Designing an antibody Fv against ribosomal protein eS24

A site where strands, loops and helices meet poses a mixed chemical problem. Its hydrophobic side chains are worth burying, but the polar groups among them need new partners when water is displaced. Here the site belongs to small ribosomal subunit protein eS24 from Candidatus Thermoplasmatota, and the binder is an antibody Fv.

Target sequence: MGLSMELVDRRENKLLRRLELRLKVFHPGMPTPSRKDVKALVAANLGVPEDRVIVAYVKTPFGTDYSKAYVKVYESVEDAKKIEPDYVLRRNGLIGGE

Starting design: VH: EVQLVESGGGLVQPGGSLRLSCAASGFTVDGNAMSWVRQAPGKGLEWVSVIFVGRPPRYADSVKGRFTISRHNSKNTLYLQMNSLRAEDTAVYYCARIDFRGLVWGQGTTVTVSS VL: DIVMTQSPSFLSASVGDRVTITCRASQGISSKLAWYQQKPGKAPKLLIYAASSLQSGVPSRFSGSGSGTEFTLTISSLQPEDFATYYCQQAYNLPSLTFGQGTKLEIK

Co-folded model of the target and the binder:
Amino acid sequence: MGLSMELVDRRENKLLRRLELRLKVFHPGMPTPSRKDVKALVAANLGVPEDRVIVAYVKTPFGTDYSKAYVKVYESVEDAKKIEPDYVLRRNGLIGGE
Amino acid sequence: EVQLVESGGGLVQPGGSLRLSCAASGFTVDGNAMSWVRQAPGKGLEWVSVIFVGRPPRYADSVKGRFTISRHNSKNTLYLQMNSLRAEDTAVYYCARIDFRGLVWGQGTTVTVSS
Amino acid sequence: DIVMTQSPSFLSASVGDRVTITCRASQGISSKLAWYQQKPGKAPKLLIYAASSLQSGVPSRFSGSGSGTEFTLTISSLQPEDFATYYCQQAYNLPSLTFGQGTKLEIK
């Protein structure tokens, strides 16, 4: 019927200029949502641009219809690029193959 | 099962007020962005308002200052307070949850603003 | 705000016809576009999301294409139950989730 989320934990990290979110993403009758889907869902629910949203992991516990996700929401893309390692940025579409 | 059930519609005089409710089940209103969309008789869909997770709500220009979107987390309910109603506010009002694919819709409730 | 413009506003076609409805965005929205079907007295039903992804349970005769500013919804072989109004919606600019004005499809 669509994805929904439950915010399990929210932490503001002022030093890194980001929100740190732990989520459940419910997907009954559907496979584990992609990193891109979770990124879009979080951006939509917070009303922020997707390029500020970094999905660190998405993991579906065995035998469940929800996934656990850890997501960081930066104040700017520039802040994310300073802090996140390149492989995370690449997985989140912020840098390409050049 | 995900459900959105709107209520509180009815007939109201111009200048009057009405509060719409949207009872949600199968997910929590607190953790999800919610929206109201309306449809005037014989017309298309018009976005009215959205309430985000942890950010101020937004409104269409046509309703700004007159309508207020809110939620009551313990009742798992979304509200739309409509003040200073006008004839052009006559419509079916849909409650919706925002999913990354699109909107998940309720059944709608009808508001008629007429003398 | 992003203005969504559909064409045509009204379409009459026969069972079995191929039908195409277009939607133009006033600025680039990547592939962040959804298509809905609405029958009289009912809430809209999601058909296509992300411009071209078919929603579960939607018949394969429906397809979507496009990116950027121009998008199409195609019904490859029109069926009697496809009588409805169709709306596009941008999902790119999240503060306002604007819709096209709709395309009413009547079956001859």
């Amino acid at each position: 019927m669509g994805l929904s989320m439950e915010l399990v934990d929210r932490r503001e990290n002022k030093l890194l200029r980001r929100l740190e979110l732990r989520l459940k993403v419910f997907h009954p009758g559907m496979p584990t949502p992609s990193r891109k889907d979770v990124k879009a869902l979080v951006a939509a629910n917070l009303g922020v641009p997707e390029d500020r949203v970094i999905v660190a992991y998405v993991k579906t516990p065995f035998g469940t219809d929800y996934s656990k996700a850890y997501v960081k929401v930066y104040e700017s893309v520039e802040d994310a690029k300073k802090i996140e390692p390149d492989y995370v940025l690449r997985r989140n579409g912020l840098i390409g193959g050049e | 099962e995900v459900q959105l059930v709107e209520s509180g519609g009815g007939l109201v005089q111009p200048g009057g007020s009405l509060r719409l409710s949207c009872a949600a089940s199968g997910f929590t209103v607190d953790g999800n962005a919610m929206s109201w969309v309306r449809q005037a008789p014989g017309k298309g869909l018009e976005w009215v308002s959205v309430i985000f997770v942890g950010r101020p709500p937004r409104y269409a220009d046509s309703v700004k200052g007159r309508f207020t979107i809110s939620r009551h987390n313990s009742k798992n309910t979304l509200y739309l307070q409509m003040n200073s109603l006008r004839a052009e506010d006559t419509a079916v009002y849909y409650c919706a949850r925002i999913d990354f694919r699109g909107l998940v819709w309720g059944q709608g409730t009808t508001v008629t603003v007429s003398s | 705000d992003i203005v969504m413009t559909q064409s045509p506003s009204f379409l009459s076609a026969s069972v079995g016809d191929r039908v195409t409805i277009t939607c133009r965005a006033s600025q680039g929205i990547s592939s962040k576009l959804a298509w809905y079907q609405q029958k009289p007295g009912k809430a809209p039903k999601l058909l296509i999301y992300a411009a071209s992804s078919l929603q579960s349970g939607v018949p394969s005769r429906f397809s979507g294409s496009g990116s950027g500013t121009e998008f199409t919804l195609t019904i490859s072989s029109l069926q009697p139950e496809d009588f409805a109004t169709y709306y596009c919606q941008q999902a790119y600019n999240l503060p306002s989730l604007t819709f096209g004005q709709g395309t009413k499809l009547e079956i001859k």

Every structure described, and every gain, loss or lack of change, is a computed estimate rather than a measurement. Binder residues are marked heavy or light and numbered sequentially along each chain. Each mutant is made from the baseline, the best design so far, and compared with it.

1. What happens with heavy G54F/R101Y and light L94F? Heavy Gly54 has no steady partner, heavy Arg101 grazes the target's N-terminus and Met30, and light Leu94 rests against target Ala44.

Prediction: The mutant ranks lower and is dropped. Heavy Phe54 meets target Leu7, Arg10, Leu21 and Leu46, heavy Tyr101 meets target Gly2, and light Phe94 stays on target Ala44. The added contacts do not explain the loss.

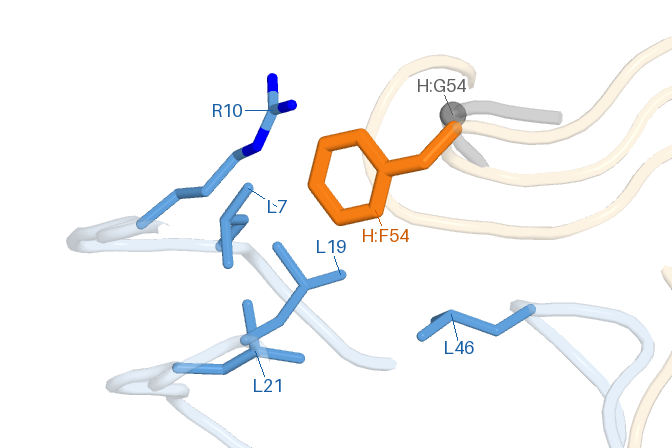
Heavy G54F, with the old residue gray, the new one orange, and target Leu7, Arg10, Leu19, Leu21 and Leu46 blue. Throughout, dashed lines are the polar contacts of just the one model drawn; some don't hold up in repeat predictions, and the text doesn't count them.

2. How does heavy G31Y/F100M compare? Heavy Gly31 brushes target Met5 and Asn45, while heavy Phe100, in CDR-H3, covers target Leu3, Asp37, Ala40 and Leu41.

Prediction: It ranks about level, so the baseline stays. Heavy Met100 covers the same patch and heavy Tyr31 reaches target Glu6 and Leu7. Losses nearby may offset this: heavy Asn32 leaves target Ser4, and heavy Arg97 loses its hydrogen bond to the target's Leu3 backbone.

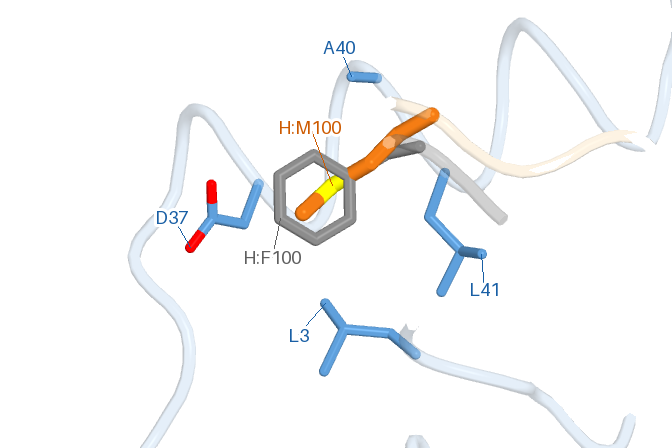
Heavy F100M beside target Leu3, Asp37, Ala40 and Leu41.

3. What follows from heavy F100P and light L94F? Heavy Phe100 spans target Leu3 and the helical Asp37, Ala40 and Leu41, and light Leu94, in CDR-L3, touches target Ala44.

Prediction: The pair is predicted to strengthen binding, and both swaps are kept. Heavy Pro100 touches just Ala40 and Leu41 of the target, and light Phe94 remains on target Ala44. Proline may stiffen the loop in a useful shape, or the aromatic ring may cover the alanine better, but neither swap is tested alone.

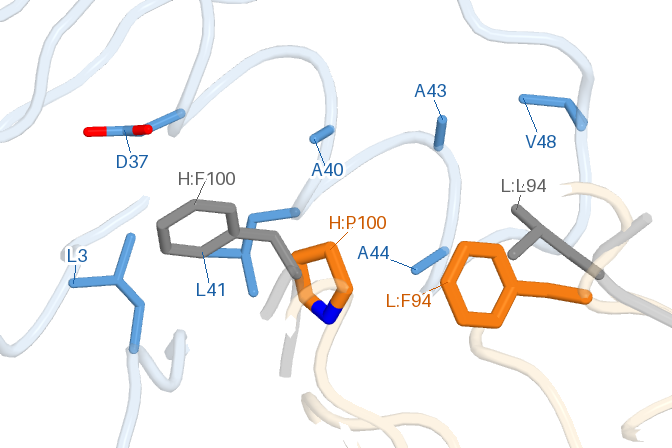
Heavy F100P and light L94F near target Ala40, Leu41 and Ala44.

4. Where does heavy F52V/R55Y, in CDR-H2, rank? Heavy Phe52 lies over target Asn45, Leu46 and Gly47. Heavy Arg55 hydrogen-bonds to the target's Leu46 backbone and touches its Val48, but sits near its like-charged Arg52.

Prediction: It ranks far lower and is discarded. No reliable bound structure emerges. Losing the ring and the arginine's bond plausibly outweighs any relief from repulsion.

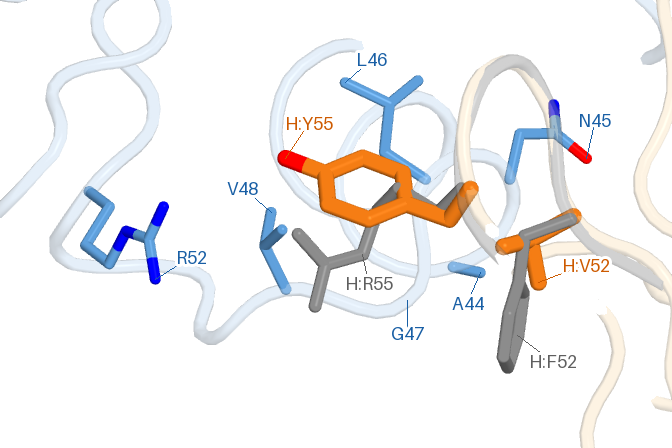
Heavy F52V/R55Y, laid onto the baseline's pose, with target Asn45, Leu46, Gly47 and Arg52.

5. What does heavy D30E/G31D do in CDR-H1? Heavy Asp30 makes no lasting contact, and heavy Gly31 only skims target Met5 and Asn45.

Prediction: This mutant is expected to be a stronger binder and becomes the baseline. Heavy Asp31 lies against target Glu6 and Leu7 and hydrogen-bonds to the latter's backbone, while heavy Glu30 still has no partner. Satisfying an exposed strand backbone is a likely reason, although the swaps are not separated.

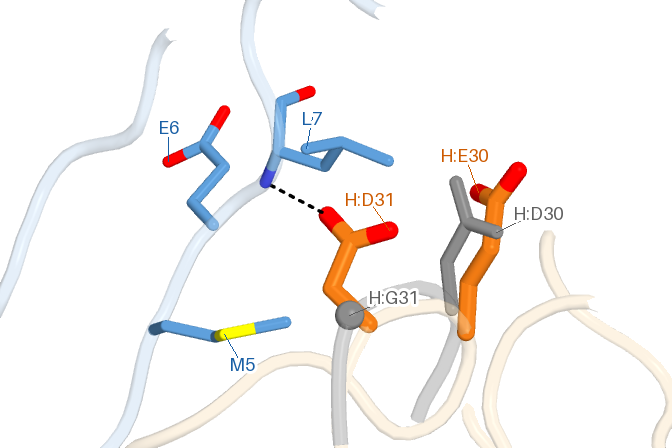
Heavy D30E/G31D alongside target Met5, Glu6 and Leu7.

6. How does heavy D31S/A33G/D99E fare? Heavy Asp31 and Asp99 hydrogen-bond to the target backbone at Leu7 and Leu3, respectively. Heavy Ala33 touches target Asn45 and bonds to it through its own backbone.

Prediction: The swaps are predicted to weaken binding and are not kept. Heavy Ser31 and Gly33 retain their hydrogen bonds but pack less, heavy Glu99 loses its bond, and heavy Asn32 releases target Ser4 and Met5. A looser hold on the strand probably outweighs new packing at target Ala44.

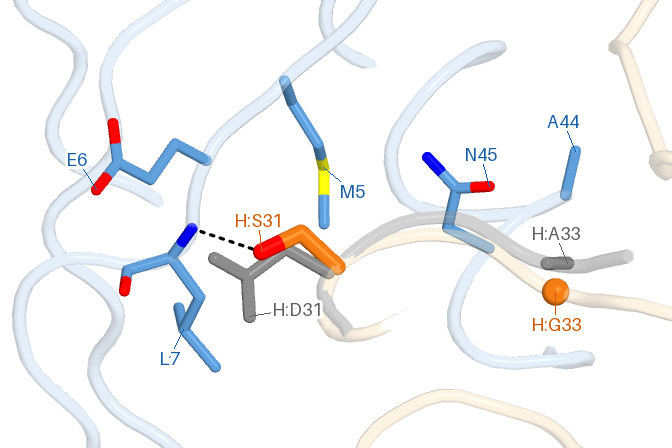
Heavy D31S/A33G with target Glu6, Leu7 and Asn45.

7. What is the effect of heavy D31Y/R101W? Heavy Asp31 holds target Glu6 and Leu7, whereas heavy Arg101 hardly reaches target Met1 and Asp37.

Prediction: The mutant comes out behind, leaving the baseline unchanged. Heavy Trp101 settles against target Gly2, Leu3 and Asp37, and heavy Thr28 bonds to target Glu6. However, heavy Tyr31 packs without bonding to target Leu7, and heavy Asp99 loses its bond to target Leu3. These backbone bonds may be worth more than aromatic bulk.

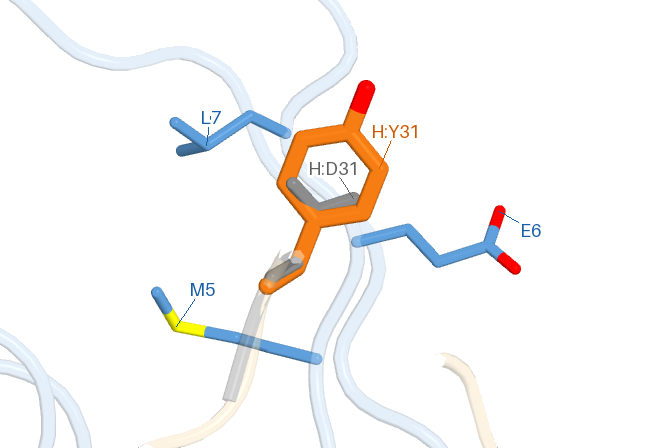
Heavy D31Y next to target Met5, Glu6 and Leu7.

8. What comes of heavy N32Y/F52L/R101Y? Heavy Asn32 touches the target's Ser4 and bonds to its Met5 backbone, heavy Phe52 covers target Asn45 to Gly47, and heavy Arg101 makes only glancing contact.

Prediction: A far weaker binder is expected, and it is set aside. Its position on the target is uncertain. Crowding at heavy position 32 or loss of the flat ring at heavy position 52 could be responsible.

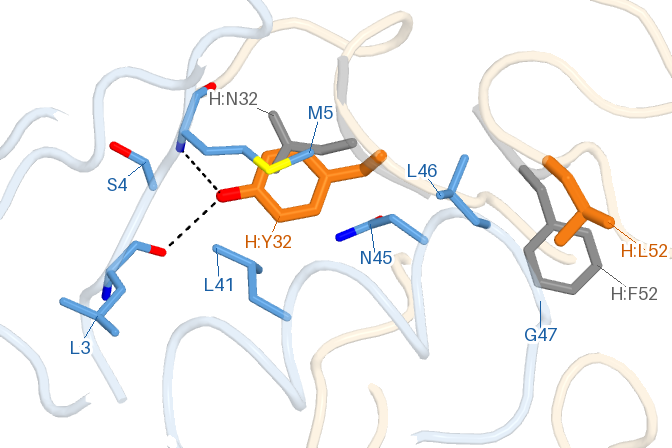
Heavy N32Y/F52L with target Ser4, Met5, Asn45, Leu46 and Gly47.

9. How does heavy R97H/R101W, in CDR-H3, rank? Heavy Arg97 bonds to the target's Leu3 backbone, and heavy Arg101 brushes target Met1 and Asp37.

Prediction: It ranks lower, and the baseline stands. Heavy His97 trades that bond for contact with target Ser4, heavy Trp101 meets target Met1, Asp37 and Ala40, and other contacts form at the target's N-terminus. Histidine may be too short to replace the arginine, though the tryptophan could also be costly.

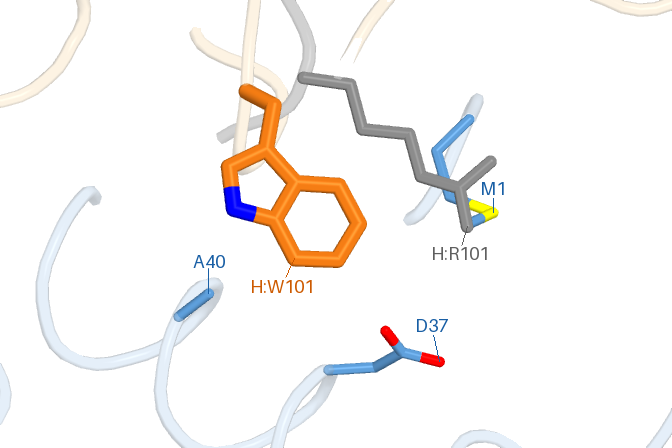
Heavy R101W near target Met1, Asp37 and Ala40.

10. What happens with heavy T28G/N32R/R101K? Heavy Thr28 grazes target Met5, heavy Asn32 holds target Ser4 and Met5, and heavy Arg101 skims target Met1 and Asp37.

Prediction: The mutant comes out far behind and is dropped. Heavy Gly28 and Lys101 have no steady partners, and heavy Arg32 makes only faint contact. Despite new contacts at target Ala44 and Asn45, heavy positions 31, 32 and 99 all lose their bonds to the target backbone, suggesting that the long arginine dislodges the loops.

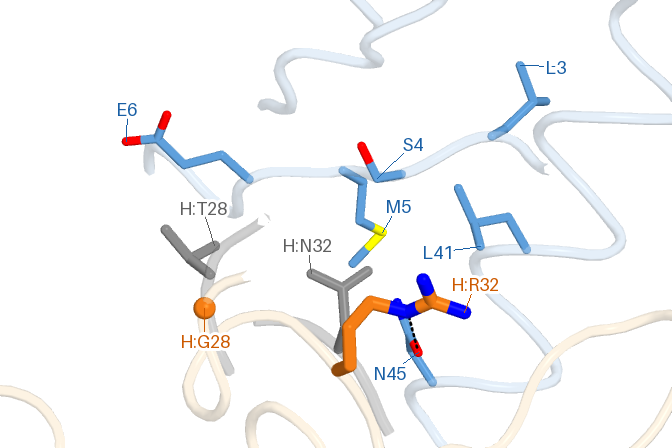
Heavy T28G/N32R with target Leu3, Ser4, Met5 and Asn45.

11. How does heavy D31Y/F52Q/R101I compare? Heavy Asp31 bonds to target Leu7, heavy Phe52 covers target Asn45 to Gly47, and heavy Arg101 is scarcely engaged.

Prediction: Binding is predicted to weaken greatly, so nothing is carried forward. With no dependable model of the complex, the cause is unclear, but the swaps probably sacrifice both a backbone bond and a hydrophobic cover.

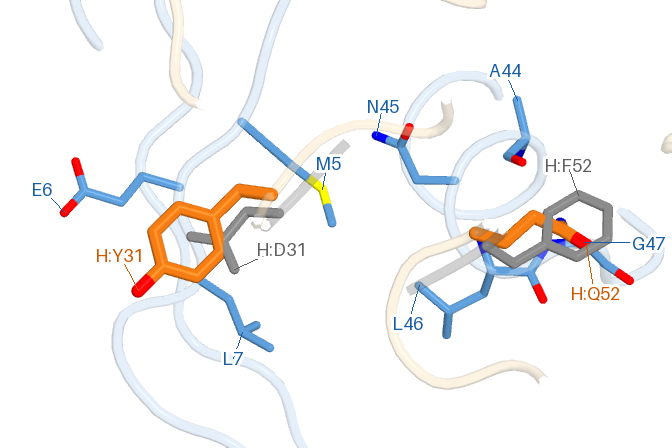
Heavy D31Y/F52Q, laid onto the baseline's pose, with target Glu6, Leu7, Asn45 and Leu46.

12. What does heavy N32H/R97E change? Heavy Asn32 and Arg97 hydrogen-bond to the target backbone at Met5 and Leu3, respectively.

Prediction: This mutant ranks lower and is not kept. Heavy His32 preserves its bond, but heavy Glu97 loses contact, and heavy Asp99 also stops bonding to target Leu3. The charge reversal seems the likelier cause, since a carboxylate cannot donate hydrogen bonds as arginine does.

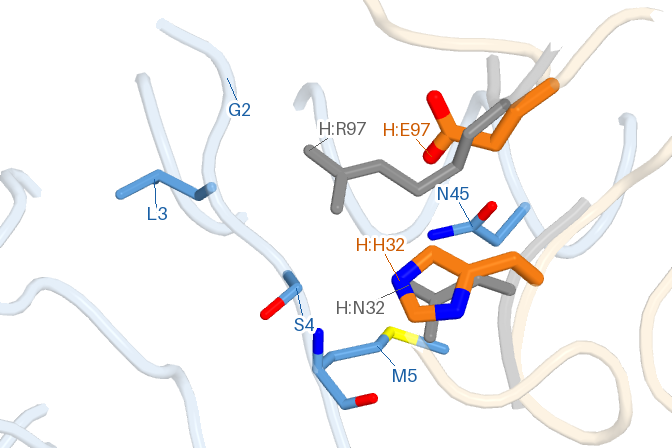
Heavy N32H/R97E beside target Leu3, Ser4 and Met5.

13. What follows from heavy R101Y and light A91L/P95Q? Heavy Arg101 grazes target Met1 and Asp37, light Ala91 has no steady partner, and light Pro95 just reaches target Gly47.

Prediction: The mutant comes out ahead, and all three swaps join the baseline. Heavy Tyr101 lies against target Met1 and Asp37, hydrogen-bonding to the latter, and light Gln95 bonds to the target's Gly47 backbone. Light Leu91 remains out of contact. The new bonds plausibly share the gain. In mutant 1 the same tyrosine meets only target Gly2, so its value may depend on its neighbours.

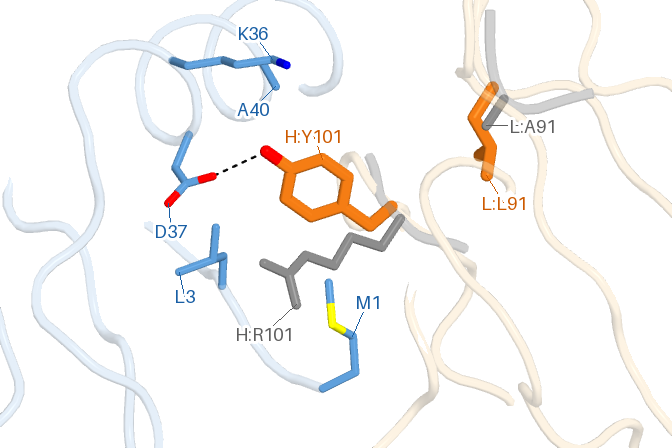
Heavy R101Y and light A91L with target Met1, Lys36, Asp37 and Ala40.

14. Where does heavy F27Y/A33Q rank? Heavy Phe27 lightly touches target Ser4, and heavy Ala33 sits against target Asn45, bonding to it through the backbone.

Prediction: It ranks far lower, and the baseline holds. The binder cannot be placed reliably. Glutamine may be too large for the alanine's space, although the tyrosine could contribute.

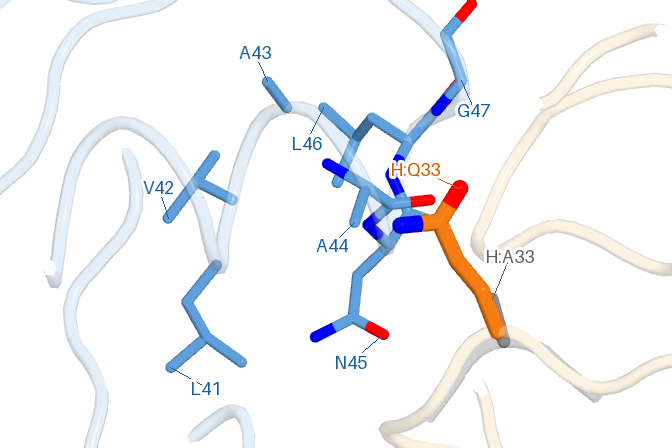
Heavy A33Q, laid onto the baseline's pose, near target Ala44, Asn45 and Leu46.

15. What comes of heavy P100Y and light K32H/Q95T? Heavy Pro100 rests on target Ala40 and Leu41, light Lys32 forms a salt bridge with target Glu50, and light Gln95 bonds to target Gly47.

Prediction: This is expected to be a much weaker binder and is discarded. Heavy Tyr100 bonds to target Asp37 and touches target Ala40, but light His32 loses the salt bridge and light Thr95 loses contact. Those losses, perhaps with a less rigid CDR-H3, probably outweigh the new bond.

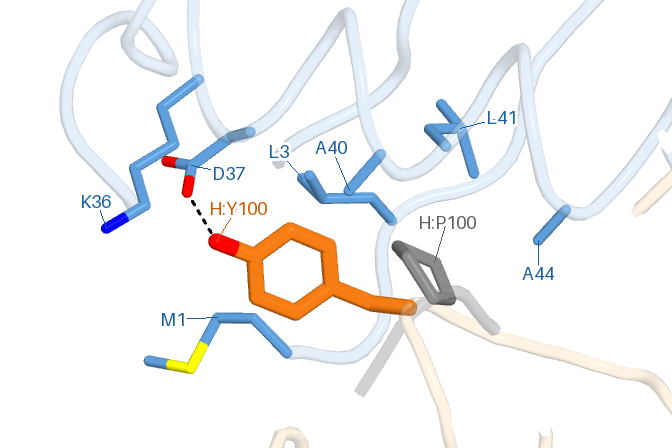
Heavy P100Y beside target Asp37, Ala40 and Leu41.

The best design overall is mutant 13, which carries heavy D30E/G31D/F100P/R101Y and light A91L/L94F/P95Q. It ranks far higher than the start, and its interface is predicted with confidence.

Final design: VH: EVQLVESGGGLVQPGGSLRLSCAASGFTVEDNAMSWVRQAPGKGLEWVSVIFVGRPPRYADSVKGRFTISRHNSKNTLYLQMNSLRAEDTAVYYCARIDPYGLVWGQGTTVTVSS VL: DIVMTQSPSFLSASVGDRVTITCRASQGISSKLAWYQQKPGKAPKLLIYAASSLQSGVPSRFSGSGSGTEFTLTISSLQPEDFATYYCQQLYNFQSLTFGQGTKLEIK

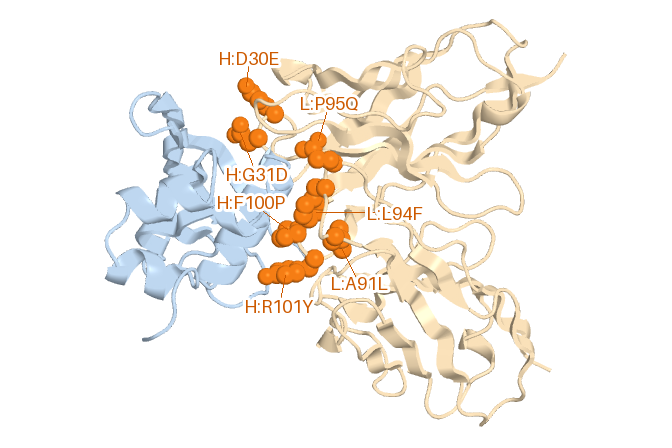
The whole final complex, with the target pale blue, the binder pale orange and side chains that differ from the start as orange spheres.

Against this target, the predictions favor hydrogen bonds to exposed backbone. Short polar side chains at heavy Asp31, Asn32 and Asp99 bond to target Leu7, Met5 and Leu3, with heavy Arg97 alongside. Around target Asn45 to Gly47, they favor a small heavy Ala33, an aromatic heavy Phe52, and bonds from the heavy Val53 backbone, heavy Arg55 and light Gln95. The helical surface suits a compact heavy Pro100, a hydrophobic light Phe94, a hydrogen-bonding heavy Tyr101 at target Asp37, and a positive light Lys32 opposite target Glu50.

The predictions disfavor bulk added at the expense of backbone bonds, long or bulky side chains at heavy positions 32 and 33, and replacement of heavy Phe52 or Arg97. Because every mutant combines swaps, each of these preferences remains an inference.